# Mutating an antibody Fv against a Clostridium DUF1657 protein

The binder covered a helical surface of a DUF1657 domain-containing protein from Clostridium, where acidic side chains lay among leucines and isoleucines, with a more polar patch at one end.

Target: MNCYEAMKRMLEIDSKMLELGKLLANAKTVDDKARYEASIDTLELEFIKLKHQLQFTELNTNNPLNL

Starting Fv: VH: QVQLQESGPGLVKPSQTLSLTCSFSGFSFNHFRVGVGWIRQPSGKGLEWLAHIRGAGTTFYNPSLKSRLTISKDTSKNQVSLKITSVTAADTAVYFCAHIASSYIVFDYWGQGTLVTVSS VL: DIQMTQSTSSLSASVGDRVTITCRASQSFNTIVNWYQQKPGKAVKLLIYYFSSLQSGVPSRFSGSGSGTDYTLTISSLQQEDFATYFCQQGSSSSSTFGQGTKLEIK

In silico complex, binder last:
């Protein structure tokens, strides 16, 4: 996965977590709440790992604005 | 300016219930992933996570202590409470509360700690 | 549960030294690793989160690295104010464990 693809995926994850956060806020059962939280937790770990990978790239460390 | 301050009884007798309160400012449970956790440190020893609670109300406990712990929040007062039942001398420690900014536990801001001594 | 081992309980160094503190997880897992500084009479301070991210307000001489089971905190040029105890910590979404701590002392 290249840097552009990683950044796109991170933006997609942010959008998905925002939608799941809305569902969590309106959840009426303990089971639905747990399901939404588990989905958010999975996405957040992917986001953290992508952010970590980008910090070790030339674009991330030396020239973050050079596309 | 995130600030947290612990309050507790100072001295507790064995077998009693220890009640701790974390009062905070500079944040609220407005984000569902925001949390407050409790960590303790016996004198001259390391740090031990006890429990945490998220803005959505979900609670998590250290498995080795889970049967004795209860964490709760009062959003109207900006407070989080921890109860530890059936205390022994092993529960003597400095107790910290700390802010958690995301679902994966990072304690980014800590209180100063409150000493609790369990003694007869 | 994942155990975090800091095999060195104390370490002596001089101002200006490069210092490395190590931490080993009992297994590789879907968790994150963070580093904390504790000084007597002071609040515990987050230094490094998510393996290698520097917390706001922390000097750039601090860095974190590692993968799998082996993690390090590095201080590139030790300053007088850096003499403290350092803890590694693993964090999942539901639990956390700390290393035993490494006390950094004046040589």

All structures were modelled, and each mutation's effect on binding was computed rather than measured. Binder residues are marked HC (heavy chain) or LC (light chain), while unmarked residues belong to the target. Numbering is sequential along each chain.

Initially, HC Arg33, HC Arg54, HC Thr58, HC Ser103 and LC Ser93 engaged the target's acidic stripe of Glu37, Asp41 and Glu44. HC Phe32 and HC Tyr104 covered neighbouring hydrophobic surface, and CDR-L2 reached His52 and Gln55.

## Step 1: HC Thr58His, LC Ser93Met

This pair ranked worse than the starting design. HC Thr58 had hydrogen-bonded to Glu37, and LC Ser93 to Asp41. The variant could not be placed reliably, but small hydroxyl groups may fit these carboxylates better than bulkier side chains.

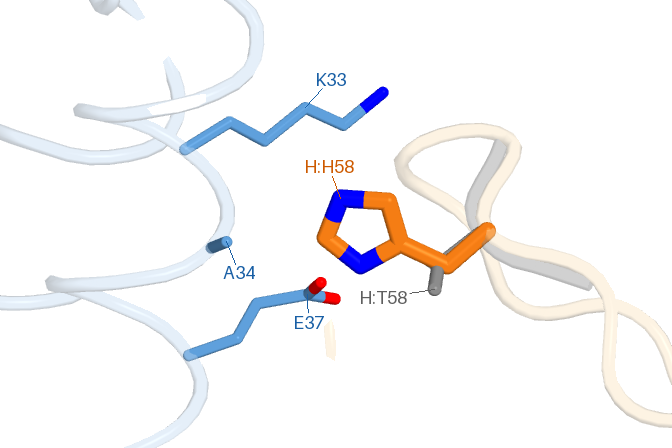
HC Thr58His overlaid on the earlier pose near Lys33, Ala34 and Glu37, with the old side chain gray, the new orange and target residues blue. These views use one predicted model apiece and draw its polar contacts as dashes; only those that persist from model to model count as bonds in the text.

## Step 2: HC Arg33Gly, HC Gly57Asp

The ranking was essentially unchanged, so the starting design stayed. HC Arg33's salt bridge to Asp41 and packing against Ile40 disappeared, and HC Asp57 found no stable partner. That arginine seemed dispensable in this setting.

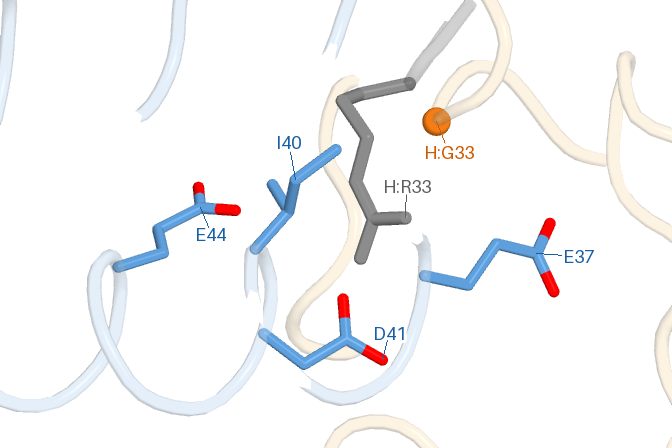
HC Arg33Gly beside Glu37, Ile40, Asp41 and Glu44.

## Step 3: HC Thr58Glu, LC Ser53Tyr

These mutations were expected to reduce affinity. They replaced hydrogen-bond partners of Glu37 and Gln55, respectively. The new geometry was uncertain, though a glutamate facing Glu37 would plausibly be repelled.

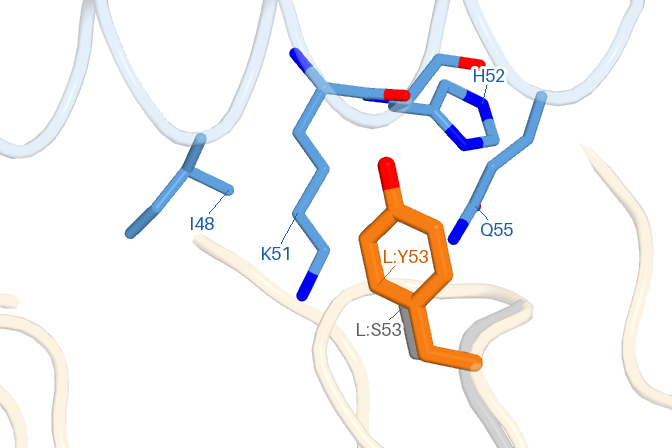
LC Ser53Tyr overlaid on the earlier pose near Lys51, His52 and Gln55.

## Step 4: HC Ser103His, LC Ser53Asp

The result was a predicted gain, and this variant became the working design. In CDR-H3, the serine had hydrogen-bonded to Glu44; the histidine lay against Ile40 and Glu44 and bonded to Asp41. In CDR-L2, the aspartate traded a bond to Gln55 for one to His52 and a salt bridge with Lys51.

Elsewhere, HC Arg33 gained a bridge to Asp14, while HC Arg54 lost its bridges. Added packing and charge pairing probably outweighed that loss, although neither mutation was tested alone.

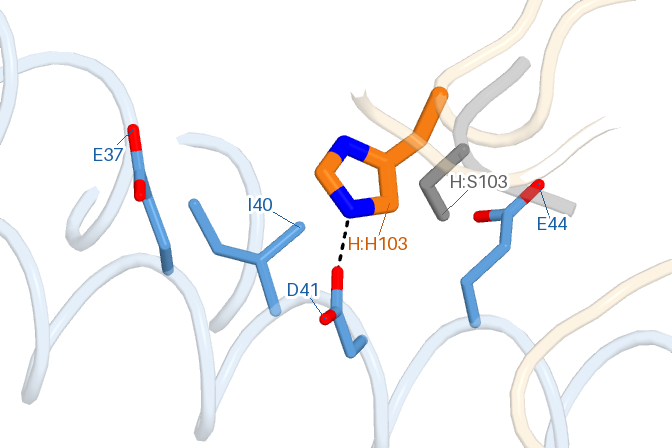
HC Ser103His among Glu37, Ile40, Asp41 and Glu44.

## Step 5: HC His31Trp, HC Arg33Val, HC Ala56Tyr

Together these ranked worse than the working design. HC His31 had rested on Leu18 and HC Ala56 on Ala25, while HC Arg33 bridged Asp14 and Glu44. With no dependable model, crowding by the rings and loss of charge both remained possible causes.

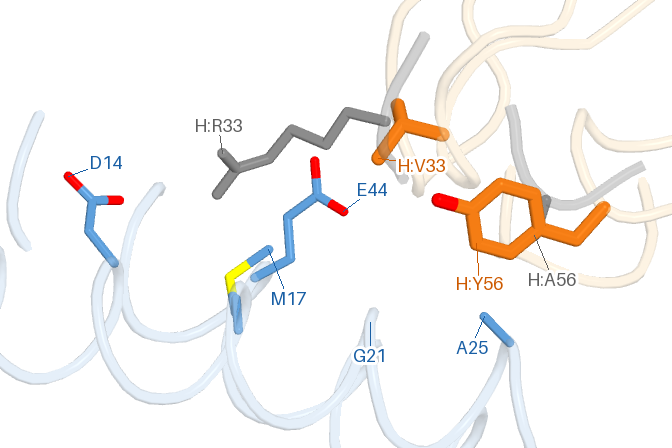
HC Arg33Val and HC Ala56Tyr with Asp14, Ala25 and Glu44.

## Step 6: HC Ala56Leu, LC Tyr49Thr, LC Tyr50Ala

A large predicted loss followed. LC Tyr50 had covered Ile48 and hydrogen-bonded to Glu44, whereas the framework residue LC Tyr49 only grazed Lys51. Alanine may have left Ile48 exposed, but the pose was unresolved, and the larger leucine near Ala25 could also have contributed.

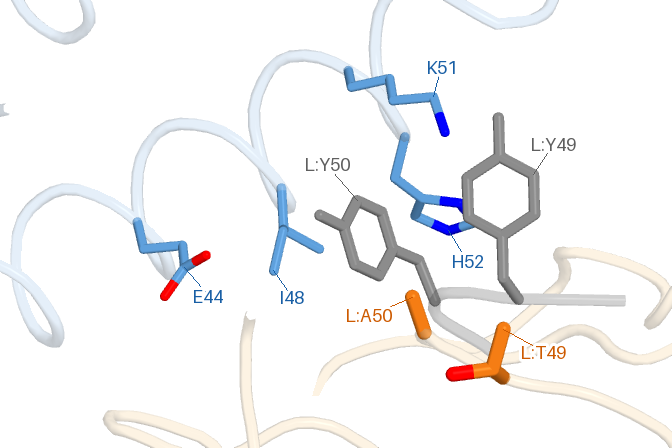
LC Tyr50Ala and LC Tyr49Thr near Glu44, Ile48, Lys51 and His52.

## Step 7: HC His103Ile, LC Asp53Glu

This variant ranked worse. The isoleucine still packed against Ile40 and Glu44 but could not hydrogen-bond to Asp41. The glutamate kept the Lys51 bridge and bonded to Gln55 instead of His52. The missing Asp41 bond was a plausible cost, as was HC Arg33's lost bridge to Asp14.

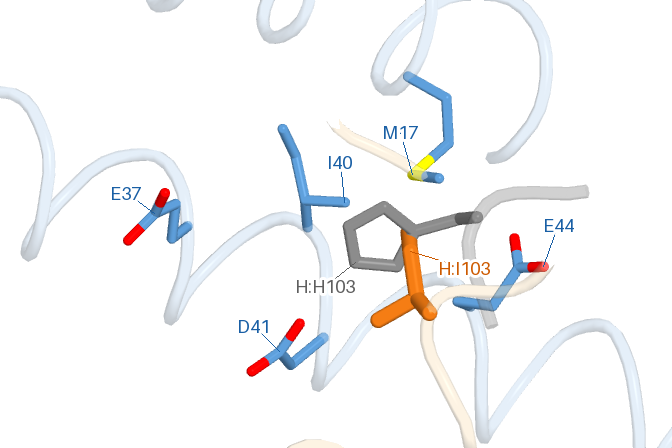
HC His103Ile beside Ile40, Asp41 and Glu44.

## Step 8: HC Phe32Lys, LC Tyr50Gly

Affinity was expected to fall with this pair. HC Phe32 had covered Met17, Leu18, Gly21 and Ile40, a nonpolar patch ill suited to a charge, and glycine offered no ring for Ile48. Lost packing was a likely cause, though no trustworthy pose emerged.

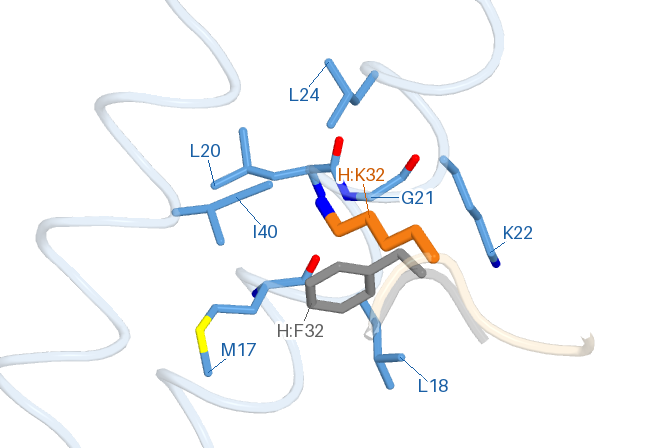
HC Phe32Lys overlaid on the earlier pose near Met17, Leu18, Gly21 and Ile40.

## Step 9: LC Tyr50Phe, LC Ser93Arg

The two mutations brought a predicted loss. Phenylalanine lacked the hydroxyl for bonding to Glu44, and arginine replaced a compact partner of Asp41. The new contacts could not be established, so either change may have been responsible.

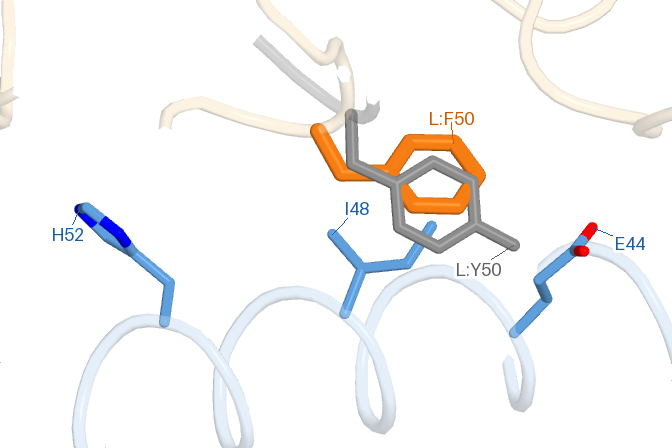
LC Tyr50Phe with Glu44, Ile48 and His52.

## Step 10: HC His103Phe, LC Asp53Gln

This combination ranked below the working design. Its placement was uncertain, but phenylalanine could not reproduce the histidine's hydrogen bond to Asp41, nor neutral glutamine the salt bridge to Lys51.

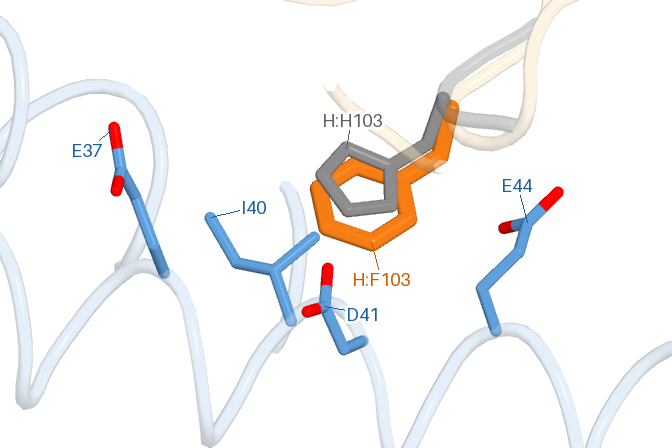
HC His103Phe overlaid on the earlier pose near Ile40, Asp41 and Glu44.

## Step 11: HC Phe32Asn, LC Ser93Lys

Reduced affinity was predicted. The lysine formed a salt bridge with Asp41, but the asparagine lost hold of the patch around Met17. The binder shifted, and HC His103 came off Ile40. Apparently the new charge pair could not make up for the lost packing.

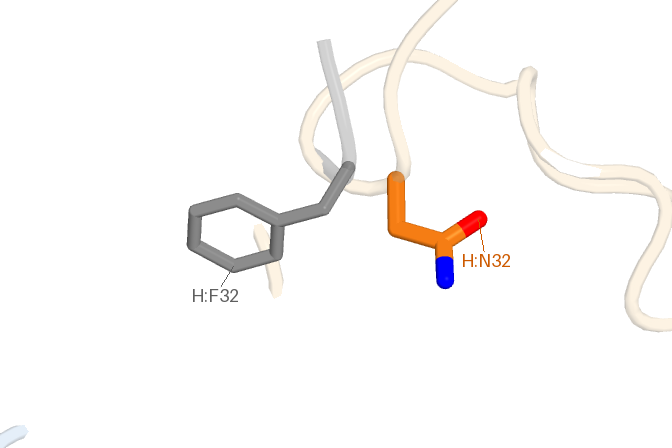
HC Phe32Asn, with the old binder overlaid on the new pose and no target residue close enough to draw.

## Step 12: HC Arg33Ile, HC Tyr104Arg, LC Ser52Asp

The trio ranked worse. HC Tyr104 had lain across Asp41, Glu44 and Leu45, HC Arg33 had paired with Asp14 and Glu44, and LC Ser52 had scarcely reached His52. Removing the ring or those bridges could explain the result, but the model was too uncertain to tell.

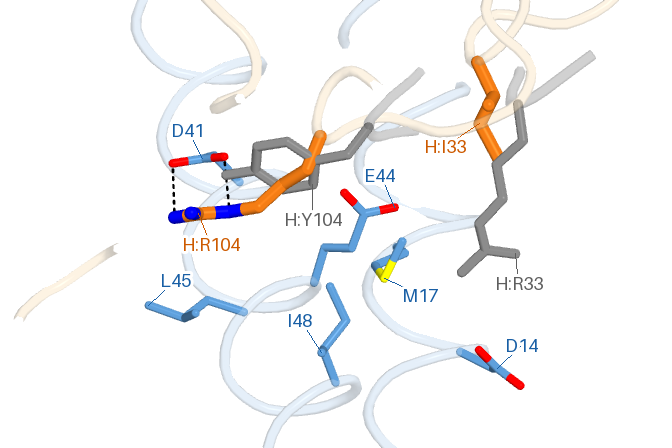
HC Tyr104Arg and HC Arg33Ile with Asp14, Asp41, Glu44 and Leu45.

## Step 13: LC Tyr49Asp, LC Phe51His, LC Asp53His

Here the prediction was a loss. LC Tyr49 and LC Phe51 had made only glancing contacts, so suspicion fell on removing the carboxylate that paired with Lys51. No reliable structure was available to check this.

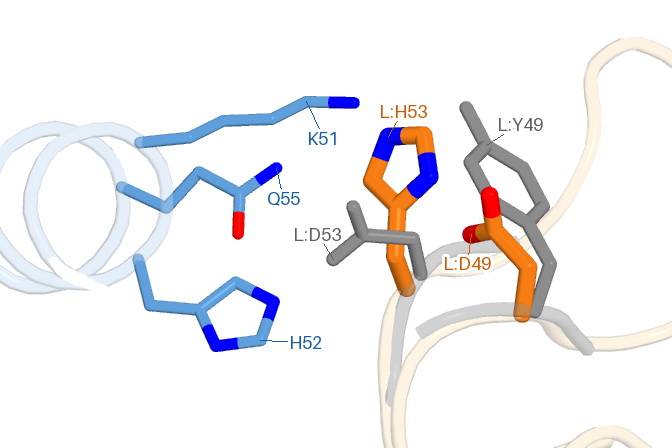
LC Asp53His and LC Tyr49Asp overlaid on the earlier pose near Lys51, His52 and Gln55.

## Step 14: HC Phe32Tyr, HC Gly55Tyr, LC Phe51Tyr

The three tyrosines ranked far better and were carried into the working design. HC Tyr32 kept a ring on Met17, Gly21 and Ile40. HC Tyr55 reached Ala25, where glycine had made no lasting contact, and LC Tyr51 settled against His52, which phenylalanine had only brushed.

HC Arg54 also regained its bridges to Glu37 and Asp41, though some contacts went, including HC Arg33's with Asp14. Broader packing at both ends of the site may explain the gain, which could not be assigned to any one tyrosine.

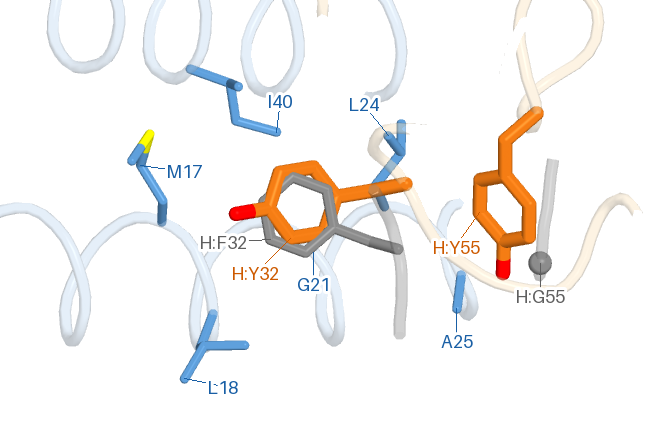
HC Phe32Tyr and HC Gly55Tyr with Met17, Gly21, Ala25 and Ile40.

## Step 15: HC Arg54Lys, LC Ser52Asp, LC Ser93Gly

These mutations were expected to reduce affinity sharply. Arginine's broad guanidinium group had spanned Glu37 and Asp41; lysine, despite its equal charge, hardly reached Glu37. Glycine also gave up the serine's bond to Asp41. A new bond from LC Asp52 to His52 apparently did not compensate.

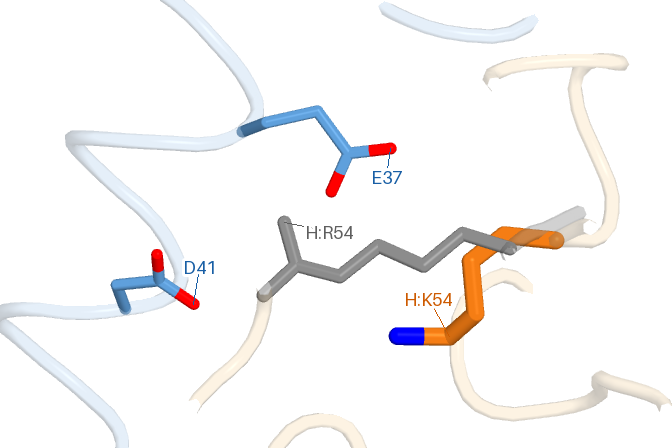
HC Arg54Lys facing Glu37 and Asp41.

## Step 16: HC His103Asn, HC Tyr104Arg, LC Tyr51His

This variant ranked far worse. HC Asn103 bonded to Glu44 but not Asp41, and LC His51 lost contact with His52. HC Arg104 bridged to Asp41 but surrendered the tyrosine's packing, including on Leu45 and Ile48. Meanwhile HC Arg54 lost Asp41, suggesting that the arginines competed for it.

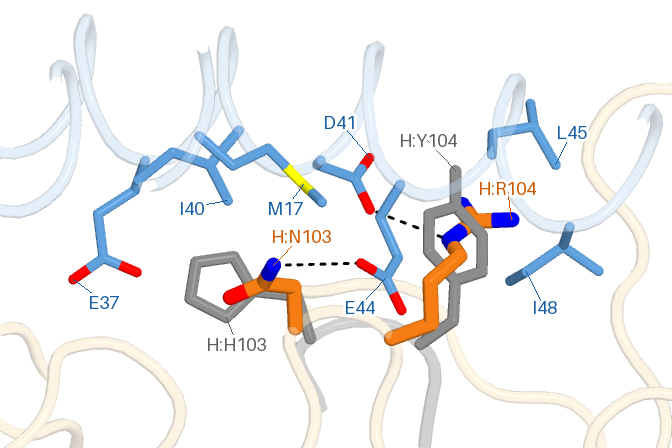
HC Tyr104Arg and HC His103Asn with Asp41, Glu44, Leu45 and Ile48.

## The final design and what the target favors

The best design came from step 14. It carried HC Phe32Tyr, HC Gly55Tyr, HC Ser103His, LC Phe51Tyr and LC Ser53Asp, and ranked far better than the start, with an interface modelled at moderate confidence.

Final Fv: VH: QVQLQESGPGLVKPSQTLSLTCSFSGFSFNHYRVGVGWIRQPSGKGLEWLAHIRYAGTTFYNPSLKSRLTISKDTSKNQVSLKITSVTAADTAVYFCAHIASHYIVFDYWGQGTLVTVSS VL: DIQMTQSTSSLSASVGDRVTITCRASQSFNTIVNWYQQKPGKAVKLLIYYYSDLQSGVPSRFSGSGSGTDYTLTISSLQQEDFATYFCQQGSSSSSTFGQGTKLEIK

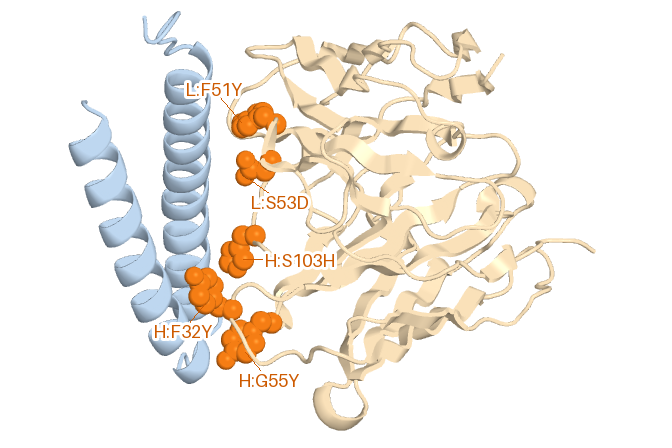
The final complex, with the target pale blue, the binder pale orange and side chains changed from the start as orange spheres.

Along the acidic stripe, the predictions favored well-fitted hydrogen-bond donors: HC Arg54 across Glu37 and Asp41, HC His103 at Asp41, and the small hydroxyl side chains of HC Thr58 and LC Ser93. Around it they favored aromatic rings: HC Tyr32 on Met17 and Ile40, HC Tyr55 on Ala25, HC Tyr104 on Leu45 and Ile48, LC Tyr50 on Ile48 and LC Tyr51 on His52. At the polar end, LC Asp53 supplied a negative charge for Lys51.

Because the mutations came in groups, these preferences remain inferences. The predictions argued against replacing those rings with small or charged residues, enlarging the small donors, or putting a nonpolar side chain at HC position 103. Acidic as this surface was, every variant that introduced a lysine or arginine ranked worse.